# Nanobody design against a pentapeptide repeat protein

The target is a pentapeptide repeat protein from Candidatus Collierbacteria, or possibly one domain of it.

Target sequence: MVFQTIKDKIFSSPELKGETFKEIKFQSCKFASEEIKFSSFSDCVIDTCDFTTVKMSSVNFENTVFSECKLSWINFSQAQIKNCKFIHCIMEGDTFEKNKLVSIDFSGSNLSSSVFINCDLSNADFTRCDLKRGVFDHSKLIQTILNEADISGTSFENCKVQKTALDIDGFISFGLSKGFVLSKD

Starting nanobody: QVQLVESGGGLVQAGGSLKVSCAASGRPVSSLETAWFRQAPGKEREFVSGIDIDGSTSYADSVKGRFTISRDNTKNTVSLQMDSLKPEDTAVYYCAANELEEDESGYYQKEIYWGQGTQVTVSS

In silico complex, binder last:
């Protein structure tokens, strides 16, 4: 499949309202501090783009890969995200509320201080994520993968935990946060 | 489901006025973020004006000061009053809406709903 490539473009808000982006590769583009409304991204590749503090409402992402993007301080609660990957992205301070994020791939991303309230994160992949000071509240973590994630100071209050994967270091980190100590041999 | 039907388009002379309306069904318009877009022949669809759930309004620079968006919760409509019309305003005007609705499991689902459009033609 041949992608139309948009490279080094600085988008303004009028260019991000009522738009349907399909099968486009965005490379090194800037969306920072703009507003995206009534728009969709499907089958897109978004590489090394800056979305920092973008305001989103009525935005759909489907079958789209974000790679090496700056996506900090964004409220995703008014975005629909389906079959997407956020690989090695900077996503500090993001908010997800009542989002369906089944099987979402966040591998290697910095999600420190990010909040997931009432989200479905079943089968979500947080492998090698920075989740320091994150909050998972009333969220479904069924078969969610937290291998090699930094969960220092991360809250999991009122979550549905079932077959949620932690590696040995993750189990230790969680236990220590609850006041347990690791007993020596 | 939300359905949107635009009305009020027509032919008007430059400098004139026209009001287009968008009737929503399936949900109260007060629970919707709504917006007007337009598409001239051979051009991309562009944002014209929007009104958020809290009533906050926004306008494209090209229409600011000439167009006024309003919402009538009793009639369940969103209207766009267009004054000082120019030939450049000739386009099909589309109403769009989005709602935060929960599915049966309590998670937000979003779909963007579009009307079929109403033609506005401004003659010189």
């Amino acid at each position: 499949m041949v992608f139309q490539t948009i490279k080094d473009k600085i988008f303004s808000s009028p260019e991000l309202k009522g738009e349907t982006f399909k099968e486009i590769k965005f490379q090194s583009c800037k969306f920072a501090s703009e507003e995206i409304k009534f728009s969709s991204f499907s089958d897109c590749v978004i590489d090394t783009c800056d979305f920092t503090t973008v305001k989103m409402s009525s935005v759909n992402f489907e079958n789209t890969v974000f790679s090496e993007c700056k996506l900090s301080w964004i409220n995703f609660s008014q975005a629909q995200i389906k079959n997407c990957k956020f690989i090695h992205c900077i996503m500090e301070g993001d908010t997800f509320e009542k989002n369906k994020l089944v099987s979402i791939d966040f591998s290697g991303s910095n999600l420190s201080s990010s909040v997931f309230i009432n989200c479905d994160l079943s089968n979500a992949d947080f492998t090698r994520c920075d989740l320091k000071r994150g909050v998972f509240d009333h969220s479904k973590l069924i078969q969610t993968i937290l291998n090699e994630a930094d969960i220092s100071g991360t809250s999991f209050e009122n979550c549905k935990v079932q077959k949620t994967a932690l590696d040995i270091d993750g189990f230790i980190s969680f236990g220590l946060s609850k006041g347990f100590v690791l007993s020596k041999d | 489901q939300v359905q949107l039907v635009e009305s009020g388009g027509g032919l008007v002379q430059a400098g004139g006025s026209l009001k287009v309306s968008c009737a929503a069904s399936g949900r109260p318009v007060s629970s919707l973020e709504t917006a007007w877009f337009r598409q001239a022949p051979g051009k991309e669809r562009e944002f014209v004006s929007g009104i958020d759930i809290d009533g906050s309004t926004s306008y494209a620079d090209s229409v600011k000061g000439r167009f006024t968006i309003s919402r009538d919760n009793t009639k369940n409509t969103v209207s766009l009053q267009m004054d000082s019309l120019k030939p450049e305003d000739t386009a099909v005007y589309y109403c769009a809406a989005n709602e935060l609705e929960e599915d049966e499991s309590g998670y937000y689902q979003k779909e963007i709903y579009w009307g079929q459009g109403t033609q506005v033609t401004v003659s010189s």

The site spans strands and loops, including target Phe38, Ser58, Ser77 to Gln80, and the charged Lys37, Lys98 and Lys100. Numbering is sequential along each chain and follows no antibody scheme, and all substitutions are in the binder. Every structure and binding outcome here is predicted rather than measured.

## 1. Mutant L100I, Y108R, K110I

In CDR3, Leu100 rests on target Gln78, Tyr108 on target Glu97 and Lys98, and Lys110 on target Gln78 and Ala79. Predicted binding is greatly improved, and all three substitutions are kept. Ile110 adds packing and a backbone hydrogen bond with target Gln80, while Arg108 bonds to the backbone of target Ser77 and Glu97. Together these probably outweigh Ile100's reduced contact.

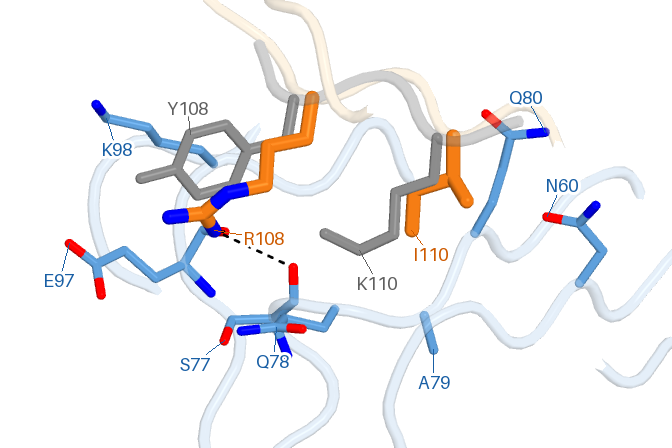
K110I and Y108R near target Ser77, Gln80 and Lys98, with old side chains gray, new ones orange and target residues blue. These views use one predicted model apiece and draw its polar contacts as dashes; some don't hold up in repeat predictions, and the text doesn't count them.

## 2. Mutant D52Y, Y107Q, I112V

CDR2's Asp52 forms a salt bridge with target Lys37. In CDR3, Tyr107 lies against target Lys98, Cys119 and Asp120, and Ile112 against target Phe38 and Ser58. The mutant ranks far worse. Tyr52 and Gln107 make new hydrogen bonds, but these may not repay the lost charge pair, the missing ring at 107 and Val112's weaker packing.

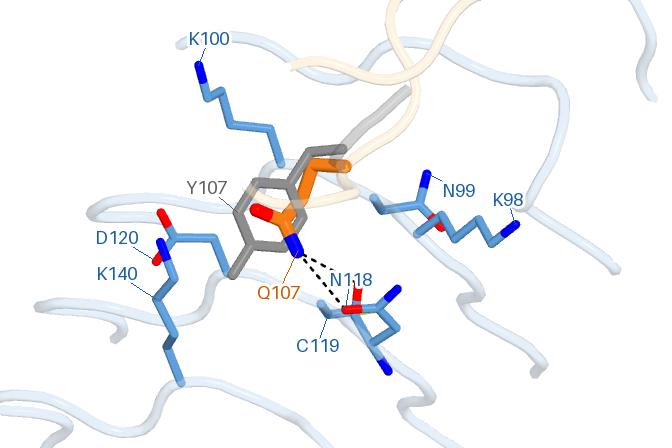
Y107Q beside target Asn118, Cys119 and Asp120.

## 3. Mutant S58A, G106I, Y107E

Binder Ser58, in CDR2, grazes target Lys37, and CDR3's Gly106 grazes target Lys98, against which binder Tyr107 packs. Predicted affinity is far lower. No reliable complex emerges, so contacts cannot explain the result, though the loop may need glycine's flexibility or tyrosine's ring.

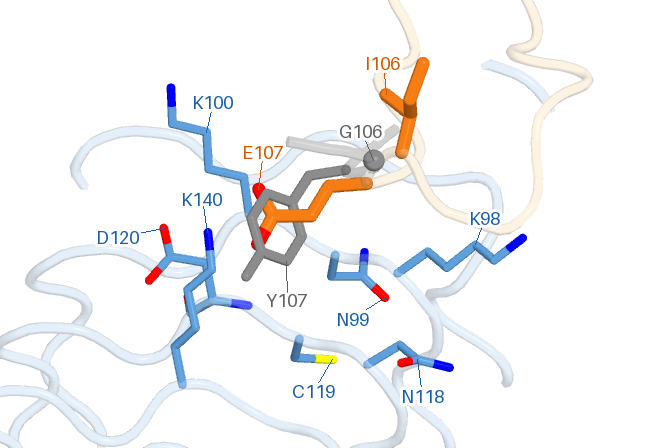
Y107E and G106I with target Lys98, Cys119 and Asp120.

## 4. Mutant N98A, E102D, Q109H

In CDR3, Asn98 touches target Phe38 and bonds to target Ser58, Glu102 pairs with target Lys98, and Gln109 brushes target Gln80. This is a better predicted binder and becomes the best design so far. Ala98 keeps only the phenylalanine contact, Asp102 preserves the salt bridge, and His109 hydrogen-bonds to target Gln80. That bond may contribute, though its effect is not isolated.

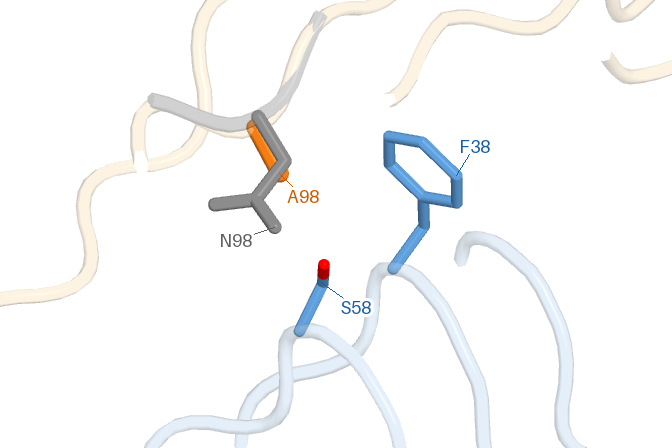
N98A beside target Phe38 and Ser58.

## 5. Mutant A35I, D103R, I112V

Binder Ala35 (CDR1) and Ile112 both touch target Phe38, while Asp103 (CDR3) pairs with target Lys100. The mutant underperforms badly in silico. Ile35 and Val112 still reach the ring, but Arg103 has no stable partner. Reversing the charge near a lysine is a plausible cost, as is an altered fit around the ring.

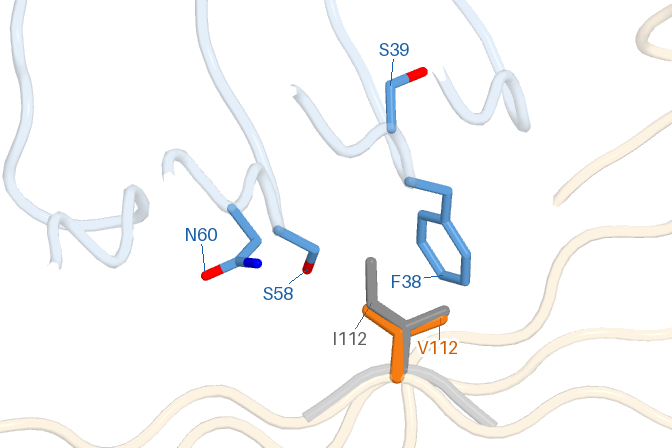
I112V near target Phe38 and Ser39.

## 6. Mutant I100L, Y107F, I110S

Binder Ile100 skims target Ser58 and Gln78, Tyr107 covers target Lys100 and Asn118 to Asp120, and Ile110 covers target Ser58 and Gln78 to Gln80. Predicted binding is reduced. Leu100 and Phe107 gain packing, whereas Ser110 keeps only its backbone bond, suggesting that serine is too small for this surface.

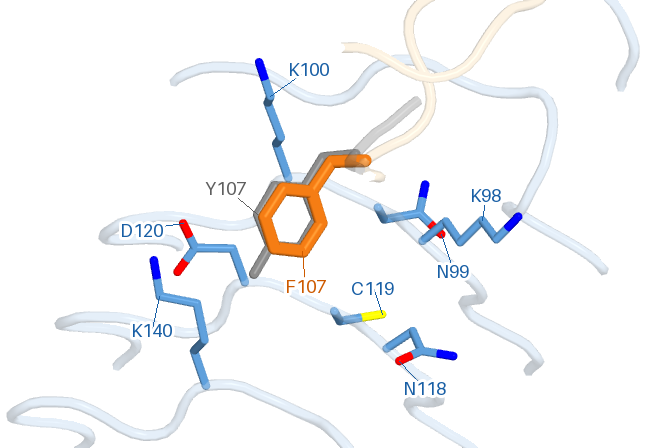
Y107F near target Lys100, Asp120 and Lys140.

## 7. Mutant D52E, I100L, H109N

Binder Asp52 pairs with target Lys37, Ile100 lightly touches target Gln78, and His109 bonds to target Gln80. Predicted binding is essentially unchanged, and the mutant is not retained. Glu52 preserves the salt bridge, and Leu100's closer packing may offset the hydrogen bond that Asn109 loses.

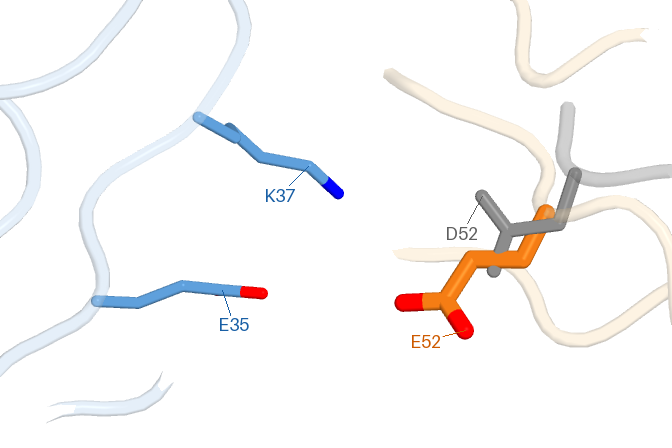
D52E beside target Glu35 and Lys37.

## 8. Mutant A98H, H109L, I112Y

Binder Ala98 and Ile112 sit against target Phe38, and His109 bonds to target Gln80. The result is a much poorer predicted binder. His98 adds a bond to target Ser58, but Tyr112 leaves the phenylalanine for that serine, and Leu109's side chain cannot hydrogen-bond. The two new rings may crowd this patch.

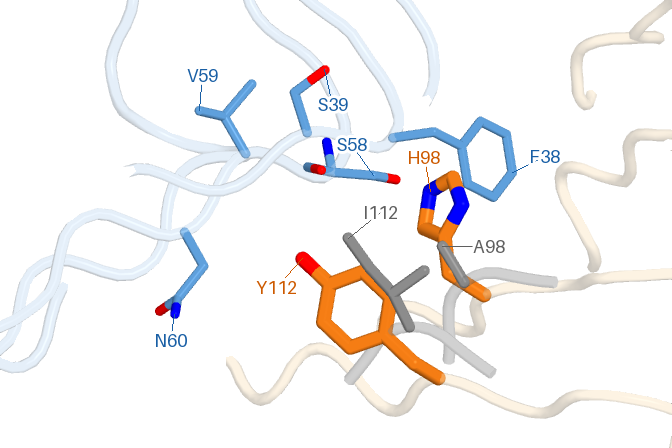
I112Y and A98H around target Phe38 and Ser58.

## 9. Mutant A96I, Y107W, I110V

CDR3's Ala96 touches target Phe38, Tyr107 the loop around target Cys119, and Ile110 target Gln78 to Gln80. The mutant ranks worse. Trp107 spreads over more surface, Val110 loses target Gln78 and Ala79, and Ile96 stays on the phenylalanine. Binder Glu33 and Arg45 lose hydrogen bonds, hinting that added bulk shifts the nanobody.

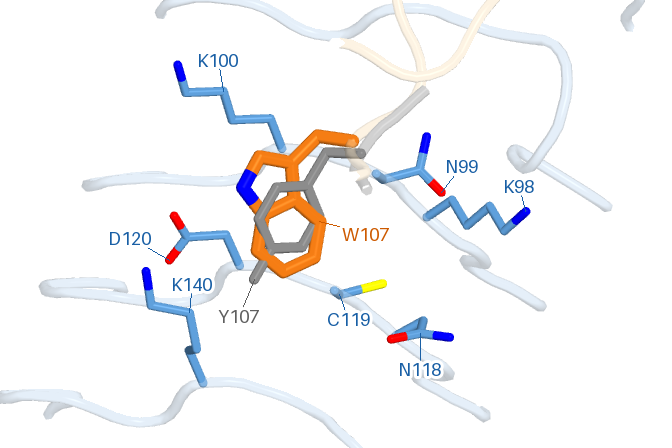
Y107W among target Lys98, Cys119 and Lys140.

## 10. Mutant D103Q, R108L, I110F

Binder Asp103 pairs with target Lys100, Arg108 bonds to the backbone of target Ser77, and Ile110 lies across target Gln78 to Gln80. Predicted affinity is lower. Leu108 keeps only its backbone pairing with target Lys98, and Phe110 shifts toward target Val59. The salt bridges from binder positions 102 and 103 both disappear, probably contributing to the decline.

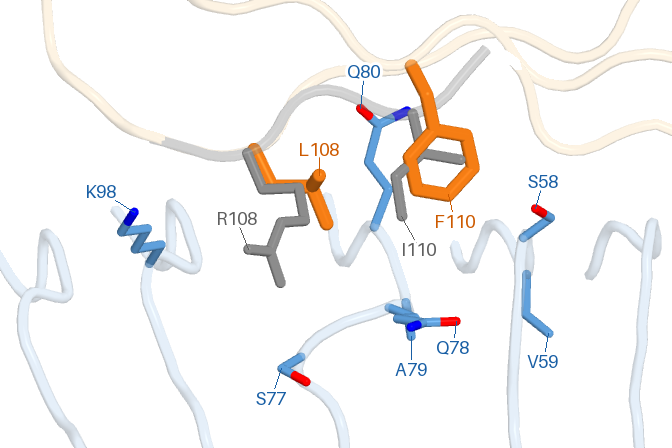
I110F and R108L near target Val59, Ser77 and Lys98.

## 11. Mutant D52N, R108Y, I110R

Binder Asp52 meets target Lys37, Arg108 target Ser77 and Lys98, and Ile110 target Gln78 to Gln80. Predicted binding is sharply reduced. Asn52 trades the salt bridge for a hydrogen bond. Tyr108 loses the serine bond and occupies target Gln78 and Ala79, while Arg110 moves toward target Val59 and Asn60, a rearrangement that may seat CDR3 less well.

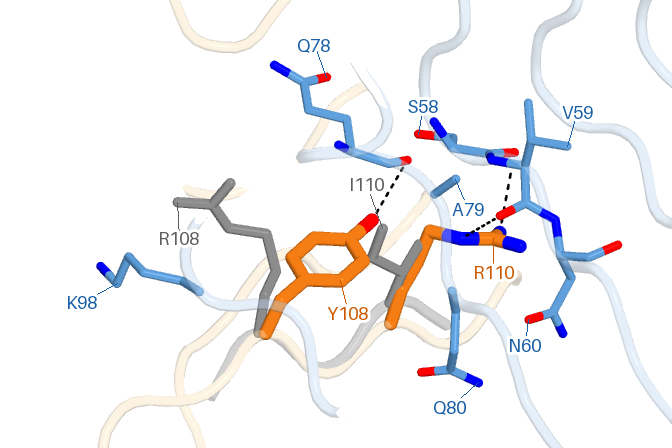
I110R and R108Y near target Asn60, Gln78 and Gln80.

## 12. Mutant E33L, A98S, R108K

CDR1's Glu33 pairs with target Lys37 and bonds to target Ser58. Binder Ala98 touches target Phe38, and Arg108 bonds to target Ser77. The mutant ranks about the same and is set aside. Leu33 touches only the phenylalanine, binder Ser98 bonds to target Ser58, and Lys108 preserves arginine's hydrogen bonds. The charge at 33 therefore seems dispensable.

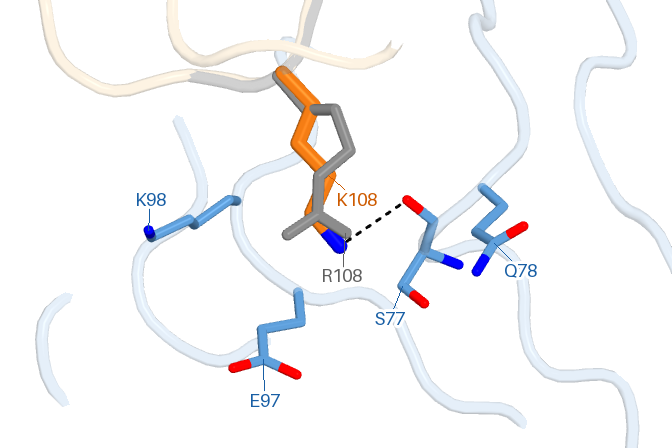
R108K beside target Ser77 and Lys98.

## 13. Mutant E33N, E99D, E101W

Binder Glu33 contacts target Lys37, Phe38 and Ser58, whereas CDR3's Glu99 and Glu101 have no lasting contacts. The mutant outperforms the best design so far in silico and replaces it. Asn33 keeps only the serine bond, Asp99 and Trp101 remain unengaged, and binder Asp52 also loses its salt bridge. Binder Ala98 gains packing on target Ser58, but the contacts do not readily explain the improvement.

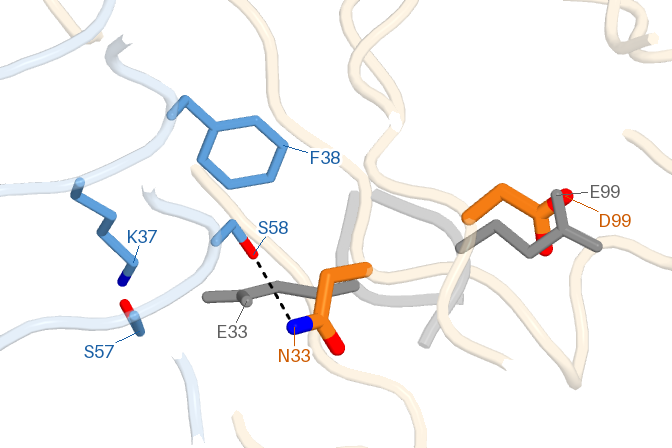
E33N and E99D with target Lys37, Phe38 and Ser58.

## 14. Mutant S58Q, D103W, H109V

Binder Ser58 grazes target Lys37, Asp103 pairs with target Lys100, and His109 bonds to target Gln80. This is a poorer predicted binder. Binder Gln58 and Asp52 now engage target Lys37, but Trp103 and Val109 give up polar interactions that appear more valuable.

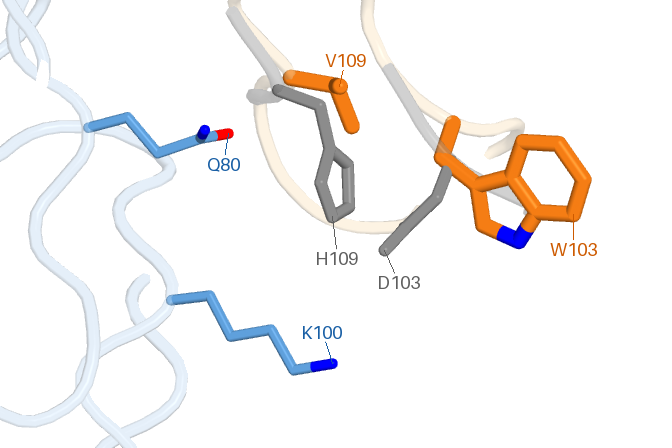
H109V and D103W with target Gln80 and Lys100.

## 15. Mutant S58D, R108Y, I110K

Binder Ser58 sits near target Lys37, Arg108 bonds to target Ser77, and Ile110 bonds through its backbone to target Asn60 and Gln80. Predicted affinity is much lower. Asp58 pairs with target Lys17 but approaches the like-charged target Glu35. Tyr108 loses the serine bond and Lys110 the asparagine bond, so both repulsion and a disturbed CDR3 may contribute.

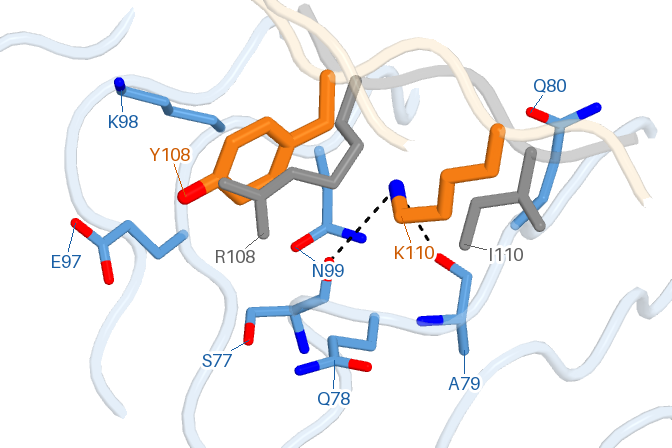
I110K and R108Y near target Ser77, Gln80 and Lys98.

## 16. Mutant N33H, A35S, S58P

Binder Asn33 bonds to target Ser58, Ala35 touches target Phe38, and binder Ser58 skims target Lys37. The mutant underperforms in silico. His33 and Ser35 both meet the phenylalanine, and Pro58 has no stable contact. Lost hydrogen bonds from binder positions 33 and 109 may account for the drop.

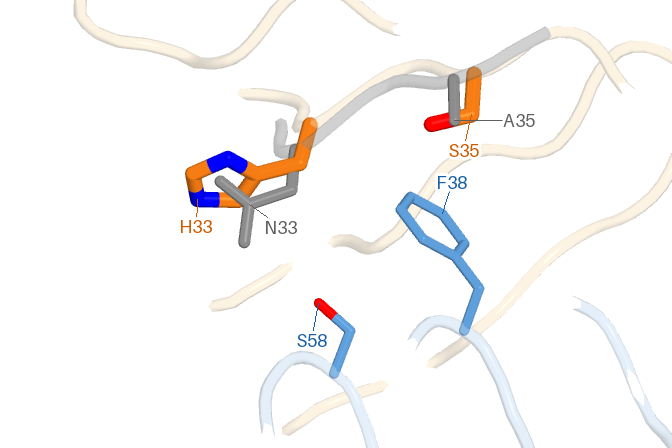
N33H and A35S beside target Phe38 and Ser58.

## 17. Mutant A35Y, D102N, Y107I

Binder Ala35 touches target Phe38, Asp102 pairs with target Lys98, and Tyr107 rests on target Cys119 and Asp120. The design ranks far worse. Tyr35 extends to target Lys37, Ile107 shifts toward target Asn99 and Lys100, and both CDR3 salt bridges vanish. Lost charge pairing and crowding at 35 are plausible causes.

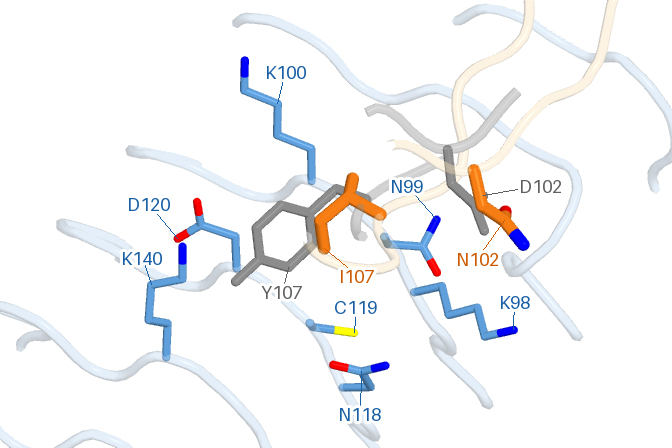
Y107I and D102N near target Lys98, Lys100 and Cys119.

## 18. Mutant G106E, R108Y, H109Y

Binder Gly106 brushes target Lys98, while Arg108 and His109 bond to target Ser77 and Gln80, respectively. Predicted binding is reduced. Glu106 gains nothing, and although Tyr108 packs broadly, both hydrogen bonds and both CDR3 salt bridges are lost. Extra packing apparently cannot replace them.

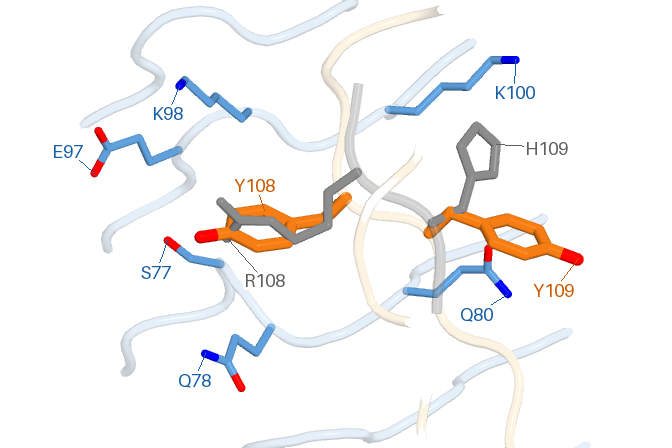
R108Y and H109Y near target Ser77, Gln80 and Lys98.

## What this target wants from a binder

Mutant 13 is the overall best and ranks far better than the start. It carries E33N, N98A, E99D, L100I, E101W, E102D, Y108R, Q109H and K110I.

Final sequence: QVQLVESGGGLVQAGGSLKVSCAASGRPVSSLNTAWFRQAPGKEREFVSGIDIDGSTSYADSVKGRFTISRDNTKNTVSLQMDSLKPEDTAVYYCAAADIWDDESGYRHIEIYWGQGTQVTVSS

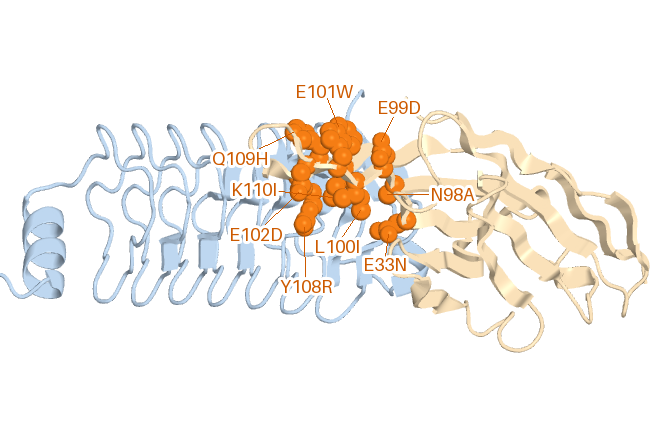
The final complex, with the target pale blue, the binder pale orange and side chains that differ from the start as orange spheres.

Because substitutions come in threes, preferences at single positions are inferences. The predictions favor a CDR3 anchored by backbone hydrogen bonds from 108 to target Lys98 and from 110 to target Asn60 and Gln80. They prefer arginine or lysine at 108 to reach the backbone of target Ser77, histidine at 109 to bond with target Gln80, and isoleucine at 110 for nonpolar packing. Acidic residues at 102 and 103 complement target Lys98 and Lys100, while binder Tyr107, following Gly106, covers target Cys119 and Asp120.

Around target Phe38 and Ser58, the predictions favor alanines at binder 35, 96 and 98, alongside Asn33, Ile112 and the unchanged framework Phe37. Salt bridges to target Lys37 appear optional.

The poorer predicted binders suggest avoiding bulk around target Phe38, loss of the acids at 102 and 103, tyrosine or leucine at 108, and replacement of binder Tyr107, Ile110 or Ile112.